Nanobody design against a cupin domain-containing protein from Gimesia

The target is a cupin domain-containing protein from Gimesia, possibly a single domain of it.

Target sequence: MAIPHAESGTIIKIDPLKQKLSETKTHTLAKTDKLEIIRLVMKKGKEISPHSSPGPITVQCLEGRVQFSTQGKDLDMVPGNLTFLNGGETHSVKAIEDSSLLLTLQIMKH

Starting nanobody, numbered sequentially: QVQLVESGGGLVQAGGSLRLSCAASGSISLVLSTGWYRQAPGKQRELVAAIDLFGDIEYADSVKGRFTLSRDNAKNTVYLQMNSLKPEDTAVYYCNVKSSYNYWGQGTQVTVSS

A model of the two together, with the target as the first chain:
């Protein structure tokens, strides 16, 4: 069952999932030809291996705690923290606690 | 441009093995899932195996224990090792990458003869 994508110009609620975090999977909140907004849900101990995105991205911690690693640095991200990367910059993520993150990414297409 | 290059399909006798590979090239944003689907004549395309962005792998019940999905991040390649093949496994196998777009390979035919 797919979670509906938000329409342009509507409110997307990004409050912490709290109790619902354990039953929620990573999903797209909005998607256009140029932009995707994702709630990334990570249970404690999950990792995303080193990778890069062709376009710029933002990463905001909504709840929990993650280690965000890029360019030889380890960033300890807690709720309210946000970081961004230019396209092509390698990064990885490890959930220190059950977490959700808000990802915004630019879609690069021809 | 994003390209998915599939290889490894072919004709094999029942009980045999094949190894499919799918190499991704080009700029792909966040990859949510990579894997294989298959479609037999007159049937719907179905999941065979997929690995998500955390490295967790899902298999169709019909292939559990016989097929193994693996990933080589350094080569941006996924492999499907298919063992103990049955005539029922005959299908076109499609590489799939889910990201901002849903990318598909052109498909590779796997034919298992009795």
């Amino acid at each position: 069952m797919a979670i509906p994508h938000a329409e342009s110009g509507t409110i997307i609620k990004i409050d912490p999932l709290k109790q619902k975090l354990s039953e929620t999977k990573t999903h797209t909140l909005a998607k256009t030809d140029k932009l995707e907004i994702i709630r990334l849900v990570m249970k404690k101990g999950k990792e995303i291996s080193p990778h890069s995105s062709p376009g710029p991205i933002t990463v905001q911690c909504l709840e929990g705690r993650v280690q965000f690693s890029t360019q030889g640095k380890d960033l300890d991200m807690v709720p309210g923290n946000l970081t961004f990367l230019n396209g092509g910059e390698t990064h990885s993520v490890k959930a220190i606690e059950d977490s959700s993150l808000l990802l915004t990414l630019q879609i690069m297409k021809h | 441009q994003v390209q998915l290059v599939e290889s490894g399909g072919g004709l094999v006798q029942a009980g045999g093995s094949l190894r499919l590979s799918c190499a991704a090239s080009g700029s792909i944003s966040l990859v949510l899932s990579t894997g294989w689907y298959r479609q037999a004549p007159g049937k719907q395309r179905e999941l065979v195996a997929a690995i998500d962005l955390f490295g967790d792998i899902e298999y169709a019940d019909s292939v559990k224990g016989r097929f193994t999905l693996s990933r080589d991040n350094a080569k941006n390649t996924v492999y499907l090792q298919m063992n103990s093949l049955k005539p029922e496994d005959t299908a076109v196998y499609y590489c799939n990458v889910k990201s901002s777009y849903n990318y598909w390979g052109q498909g590779t035919q796997v034919t298992v003869s009795s």

All structures and binding effects described here are predicted by computation, and none has been measured.

The first variant changes the binder with Ser27Thr and Ser29Trp in CDR1 and Phe54Trp in CDR2. Ser27 rests against the target's Pro54, Ser29 grazes its Ser53, Pro54 and Leu105, and Phe54 lies among its Leu40, Met42, Lys46 and Ile48. The modelled interface deteriorates sharply from the starting design, which remains the incumbent, or best so far. No reliable binding arrangement emerges. Either tryptophan may be too bulky, but the changes cannot be judged separately.

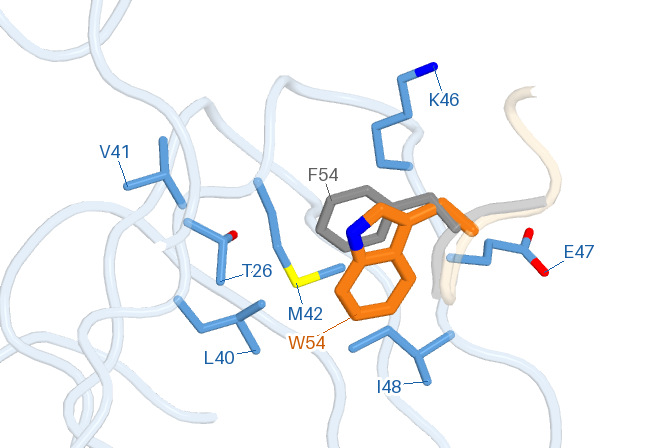
Phe54Trp laid onto the earlier pose near target Leu40, Met42, Lys46 and Ile48, with the old side chain gray, the new one orange and target residues blue. Throughout, dashed lines are the polar contacts of just the one model drawn; some don't hold up in repeat predictions, and the text doesn't count them.

Tyr101Ile replaces a CDR3 tyrosine that lies against the target's Lys109 and hydrogen-bonds to it. The prediction is essentially unchanged, and the incumbent stays. Isoleucine makes no lasting contact, so the link to Lys109 appears dispensable.

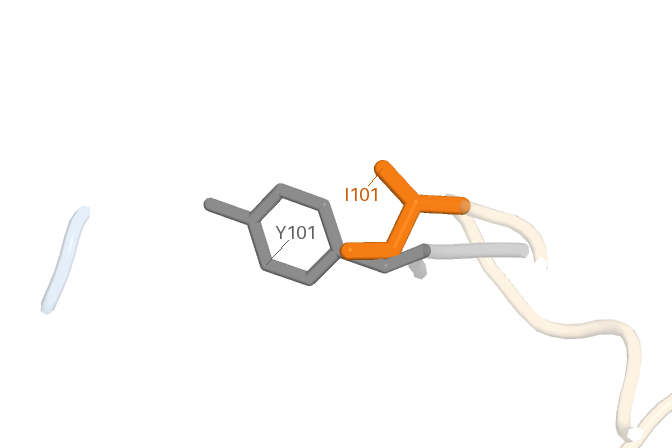
Tyr101Ile, with the old binder laid onto the new pose and no target residue close enough to draw.

Tyr101Leu puts another aliphatic residue in place of the same Lys109 partner. Again the modelled interface holds level, and the change is not kept. Leucine only brushes the target's Lys31, further suggesting that this side chain contributes little.

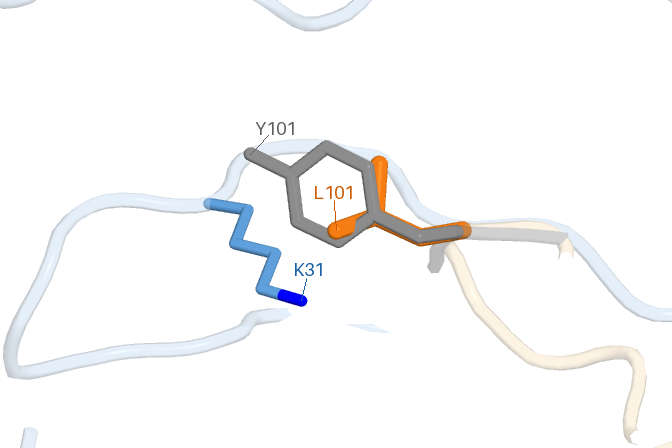
Tyr101Leu near target Lys31, with the old binder laid onto the new pose.

Leu32Tyr and Thr34Met alter CDR1 residues that have no consistent contact with the target. The result is a predicted gain, and this variant becomes the incumbent. Tyr32 lies against the target's Thr26 and His27 and hydrogen-bonds to Thr28, including its backbone, while Met34 makes no stable contact. The binder also settles differently, and its Ser100 gains a backbone hydrogen bond to the target's His5. The new ring is the likelier cause, though an indirect effect of Met34 is possible.

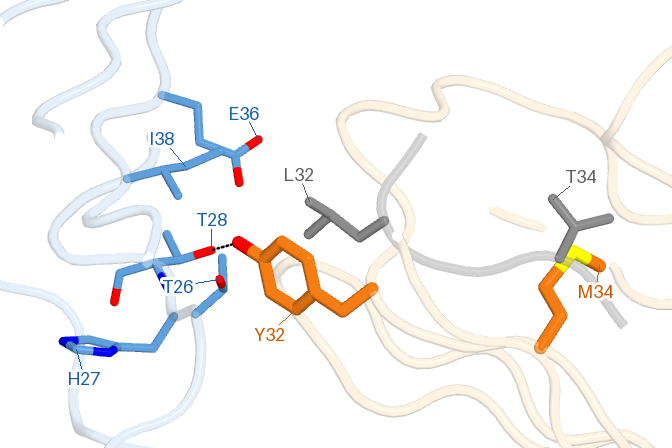
Leu32Tyr and Thr34Met, with target Thr26, His27, Thr28, Glu36 and Ile38.

Phe54Ile changes the CDR2 ring that now sits against the target's Met42, Lys46 and Ile48. A large predicted loss follows, and the incumbent stands. The binder can no longer be placed with confidence. Isoleucine is also hydrophobic, so this patch probably needs the reach and flat face of the ring.

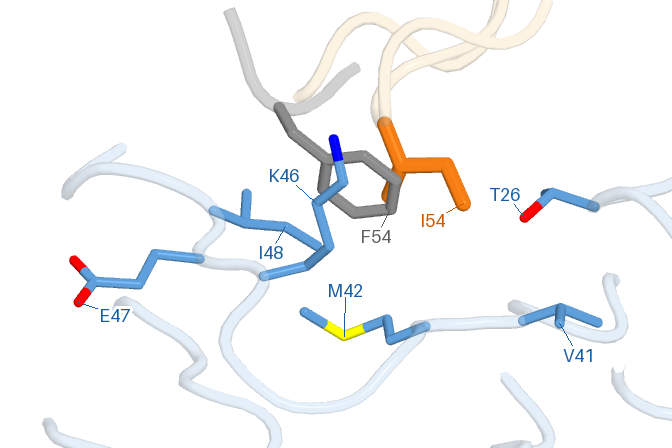
Phe54Ile, with target Met42, Lys46, Ile48 and their neighbours.

The next variant combines Ser27Ile, Ser29Gly and Phe54Gly. In the incumbent, Ser27 has no regular partner, Ser29 hydrogen-bonds to the target's Glu36, and Phe54 covers the Met42 patch. The modelled interface deteriorates severely, and the variant is dropped. It has no dependable pose. The glycines remove a hydrogen-bonding group and a hydrophobic ring and may loosen both loops, any of which could matter.

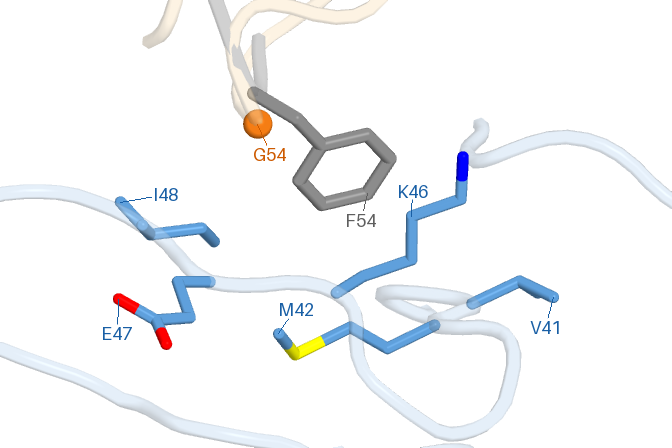
Phe54Gly, with target Val41, Met42, Lys46, Glu47 and Ile48.

Leu53His and Phe54Tyr change adjacent CDR2 residues, the leucine touching the target's Leu40 and Ile48 and the phenylalanine its Met42, Lys46 and Ile48. The predicted loss is large, so neither is kept. No convincing complex forms. Both add polar groups against a mostly nonpolar surface, where shedding water may cost more than it returns.

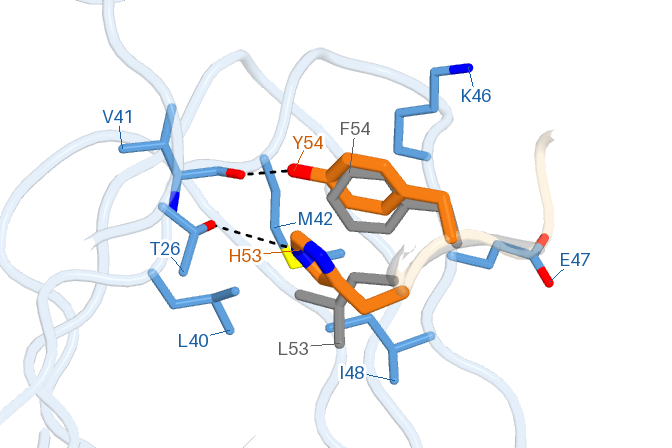
Leu53His and Phe54Tyr, with target Leu40, Met42, Lys46 and Ile48 among the residues drawn.

Phe54Arg and Asp56Glu replace that same ring and the aspartate that forms a salt bridge with the target's Lys46. This variant is predicted to fall far below the incumbent and is discarded. Its placement is uncertain. Arginine would bring positive charge beside Lys46, a plausible penalty, and the longer acid at 56 cannot be assessed on its own.

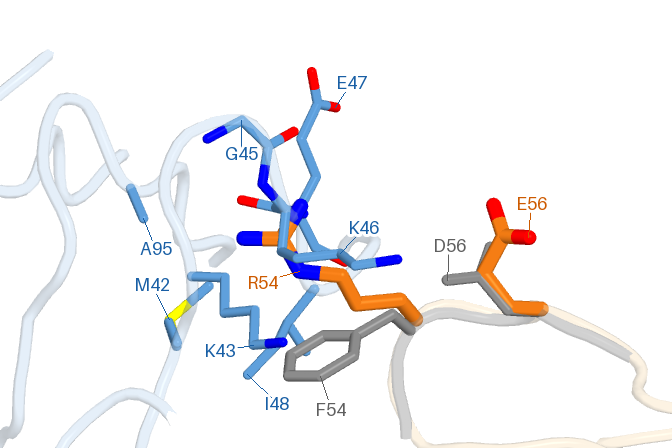
Phe54Arg and Asp56Glu laid onto the earlier pose, near target Met42, Lys43, Lys46 and Ile48.

Tyr32Phe removes the hydroxyl from the CDR1 ring that contacts the target's Thr26 and His27 and hydrogen-bonds to Thr28. The modelled interface improves, giving a new incumbent. Phe32 gives up the bonds to Thr28, keeps Thr26 and His27, and adds the target's Ile38. Nonpolar contact seems to be worth more here than those hydrogen bonds.

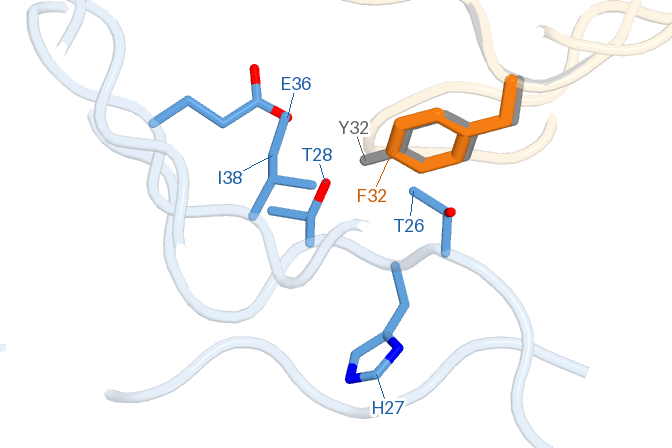
Tyr32Phe, with target Thr26, His27, Thr28, Glu36 and Ile38.

Leu30Ala in CDR1 comes with Tyr101His and Tyr103Glu in CDR3. Leu30 leans on the target's Ile38, Tyr101 now rests on its His5, and Tyr103 skims its Lys31. Together they bring a predicted loss and are set aside. Ala30 only grazes the target's Glu36 and Ile38, His101 hardly reaches His5, and Glu103 finds no steady partner. Reduced packing is a likely reason, though it is spread over all three positions.

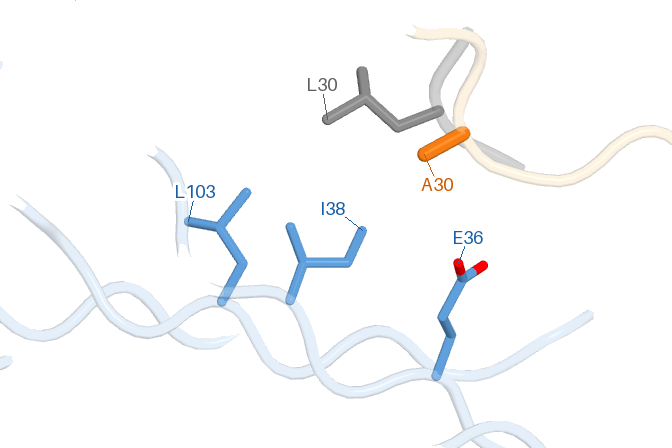
Leu30Ala, with target Glu36, Ile38 and Leu103.

Asp56Arg reverses the charge of the binder residue paired with the target's Lys46. The modelled interface deteriorates greatly, leaving the incumbent in place. No trustworthy pose remains. This change stands alone, and its likely effect is to turn an attraction into a repulsion.

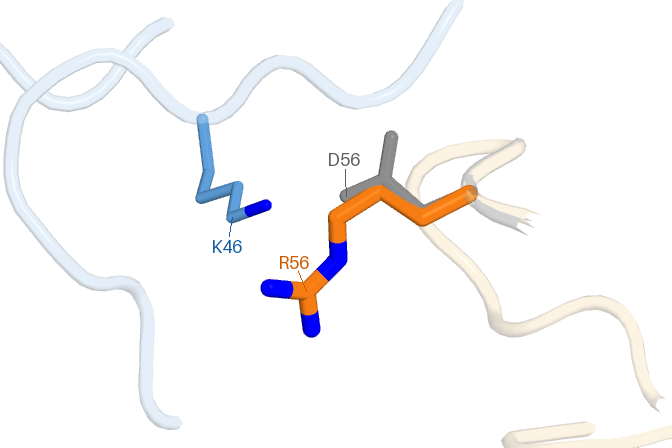
Asp56Arg laid onto the earlier pose, beside target Lys46.

Ser29Tyr and Phe32Tyr replace the serine bonded to the target's Glu36 and the ring touching its Thr26, His27 and Ile38. There is no clear predicted difference, and the incumbent stays. Tyr29 reaches the target's Ile38, His51, Ser52, Ser53, Ile57, His91 and Leu105, hydrogen-bonding to both histidines but not to Glu36. Tyr32 trades Ile38 for a bond to Thr28, and the binder's Leu30 moves from Ile38 to His51. These losses may cancel what Tyr29 adds.

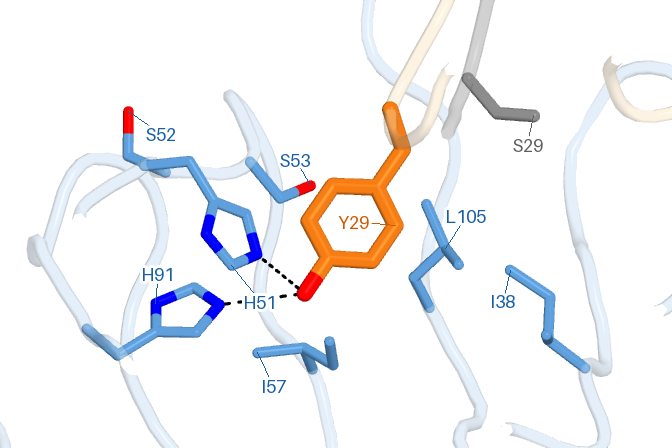
Ser29Tyr, with target Ile38, His51, Ser52, Ser53, Ile57, His91 and Leu105.

Ser29Gln and Phe54Leu alter the binder's partner for Glu36 and its ring against Met42, Lys46 and Ile48. The pair produces a steep predicted loss and is not retained. The model cannot settle on a pose. Given the isoleucine result, losing the ring is the likelier cause, although glutamine may contribute.

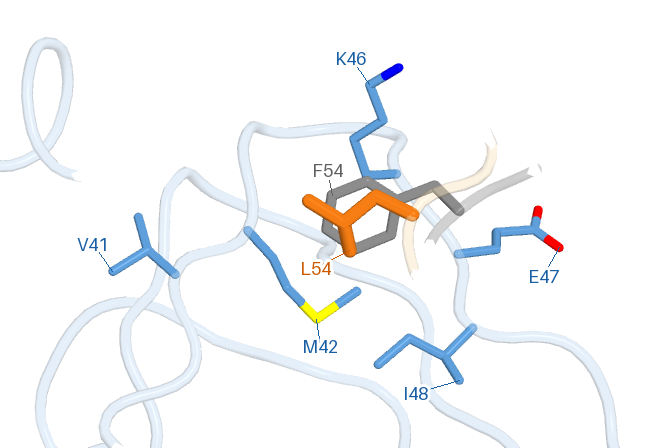
Phe54Leu, with target Val41, Met42, Lys46, Glu47 and Ile48.

Ser27Asp and Phe32Met change a serine that brushes the target's Lys31 and the ring on its Thr26, His27 and Ile38. The modelled interface stays about even, so the incumbent is kept. Asp27 only skims the target's Lys31 and Ile107, while Met32 preserves the ring's contacts. A flexible nonpolar chain can apparently stand in here.

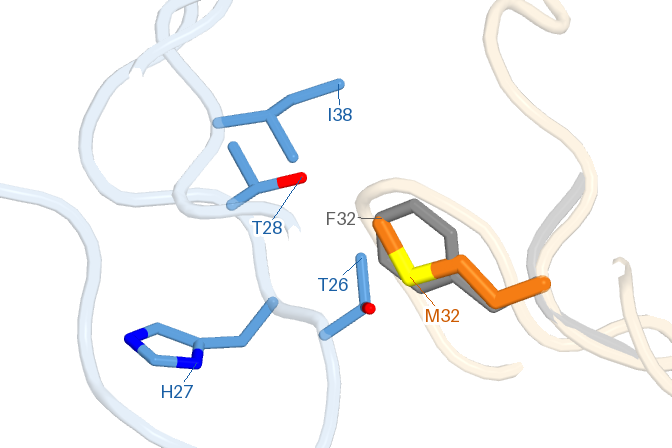
Phe32Met, with target Thr26, His27, Thr28 and Ile38.

Ser29Thr and Leu30Met in CDR1 are combined with Lys98Glu in CDR3. Ser29 bonds to the target's Glu36, Leu30 touches its Ile38, and Lys98 has no persistent contact. A predicted gain makes this the incumbent. Thr29 keeps the hydrogen bond and adds the target's Ile107, plausibly through its methyl group, while the longer Met30 keeps Ile38 and reaches Leu103. Extra packing may explain the gain, but no change is isolated, and contacts reveal no role for Glu98.

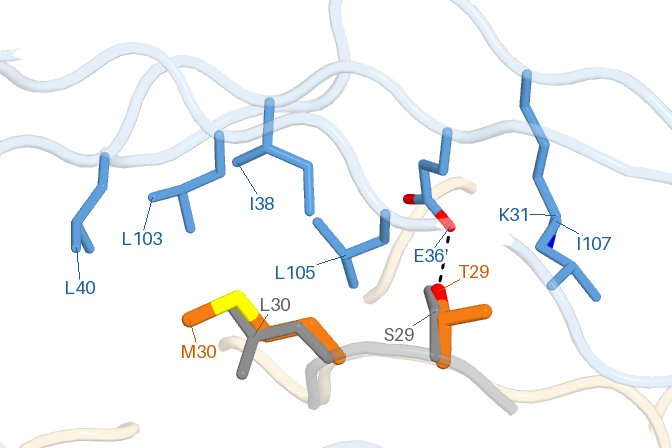
Ser29Thr and Leu30Met, with target Glu36, Ile38, Leu103 and Ile107 among the residues drawn.

Phe32Met is now paired with Ser100Val. Phe32 touches the target's Thr26, His27 and Ile38, while Ser100 in CDR3 nestles against its Thr28 and Lys31, hydrogen-bonding to Lys31 and, through a backbone bond, to His5. The modelled interface deteriorates markedly, and the incumbent holds. Met32 loses Ile38, and Val100 touches the target's His5, Thr28, Lys31 and Glu36 without either hydrogen bond. Since Met32 was tolerated earlier, the likelier cause is a nonpolar valine among polar groups.

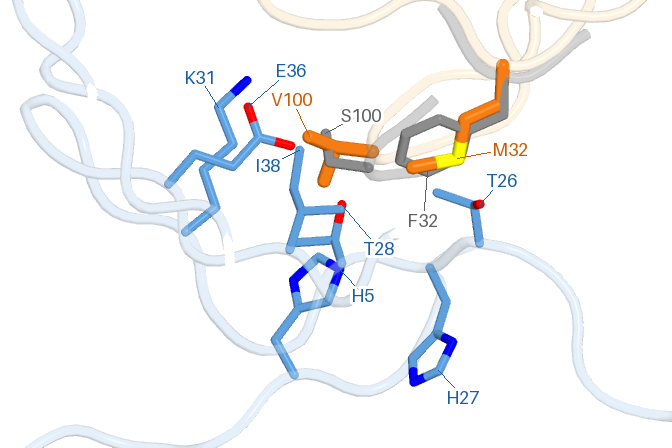
Ser100Val and Phe32Met, with target His5, Thr28, Lys31, Glu36 and Ile38 among the residues drawn.

Ser27Gly, Asp56Gly and Ser100Gly strip the side chains from a light contact with the target's Lys31, the salt bridge to its Lys46, and the polar contact with its Lys31 and His5. The predicted loss is large, and the changes are dropped. Gly27 grazes Lys31 and Ile107, Gly56 loses its partner, and Gly100 retains only the backbone bond to His5. The binder's Ser99 and Tyr101 pick up Lys31, but its Leu53 loses the target's Leu40. Losing the side-chain bonds to both lysines probably outweighs the new contacts.

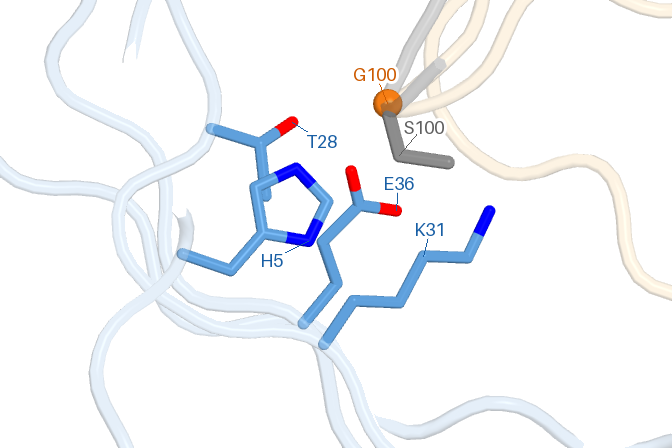
Ser100Gly, with target His5, Thr28, Lys31 and Glu36.

The best design overall carries Ser29Thr, Leu30Met, Leu32Phe, Thr34Met and Lys98Glu. Its modelled interface is confidently placed and greatly improved over the start.

Final sequence: QVQLVESGGGLVQAGGSLRLSCAASGSITMVFSMGWYRQAPGKQRELVAAIDLFGDIEYADSVKGRFTLSRDNAKNTVYLQMNSLKPEDTAVYYCNVESSYNYWGQGTQVTVSS

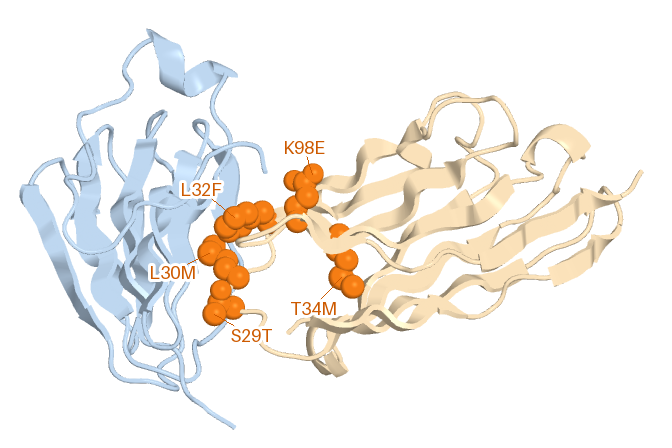
The final complex, with the target pale blue, the binder pale orange and side chains that differ from the start as orange spheres.

The predictions favor a nonpolar core flanked by specific polar contacts. In CDR2, they favor Leu53 against the target's Thr26, Leu40 and Ile48, Phe54 against its Met42, Lys46 and Ile48, and Asp56 opposite its Lys46. Every variant that replaces Phe54 suffers a large predicted loss, though only isoleucine is tested alone.

In CDR1, they favor a sizeable nonpolar residue at 32, with phenylalanine preferred to tyrosine, against the target's Thr26, His27 and Ile38. Met30 reaching the target's Ile38 and Leu103 and Thr29 bonding to its Glu36 are supported as part of a combined change. In CDR3, small, polar Ser100 appears to suit the target's His5, Thr28 and Lys31, while position 101 seems permissive, at least in the starting pose.

The predictions argue against replacing Phe54, placing positive charge opposite the target's Lys46, or giving up the hydroxyl at binder position 100. Extra contacts, like those of Tyr29, do not guarantee a predicted gain when others are lost along the way.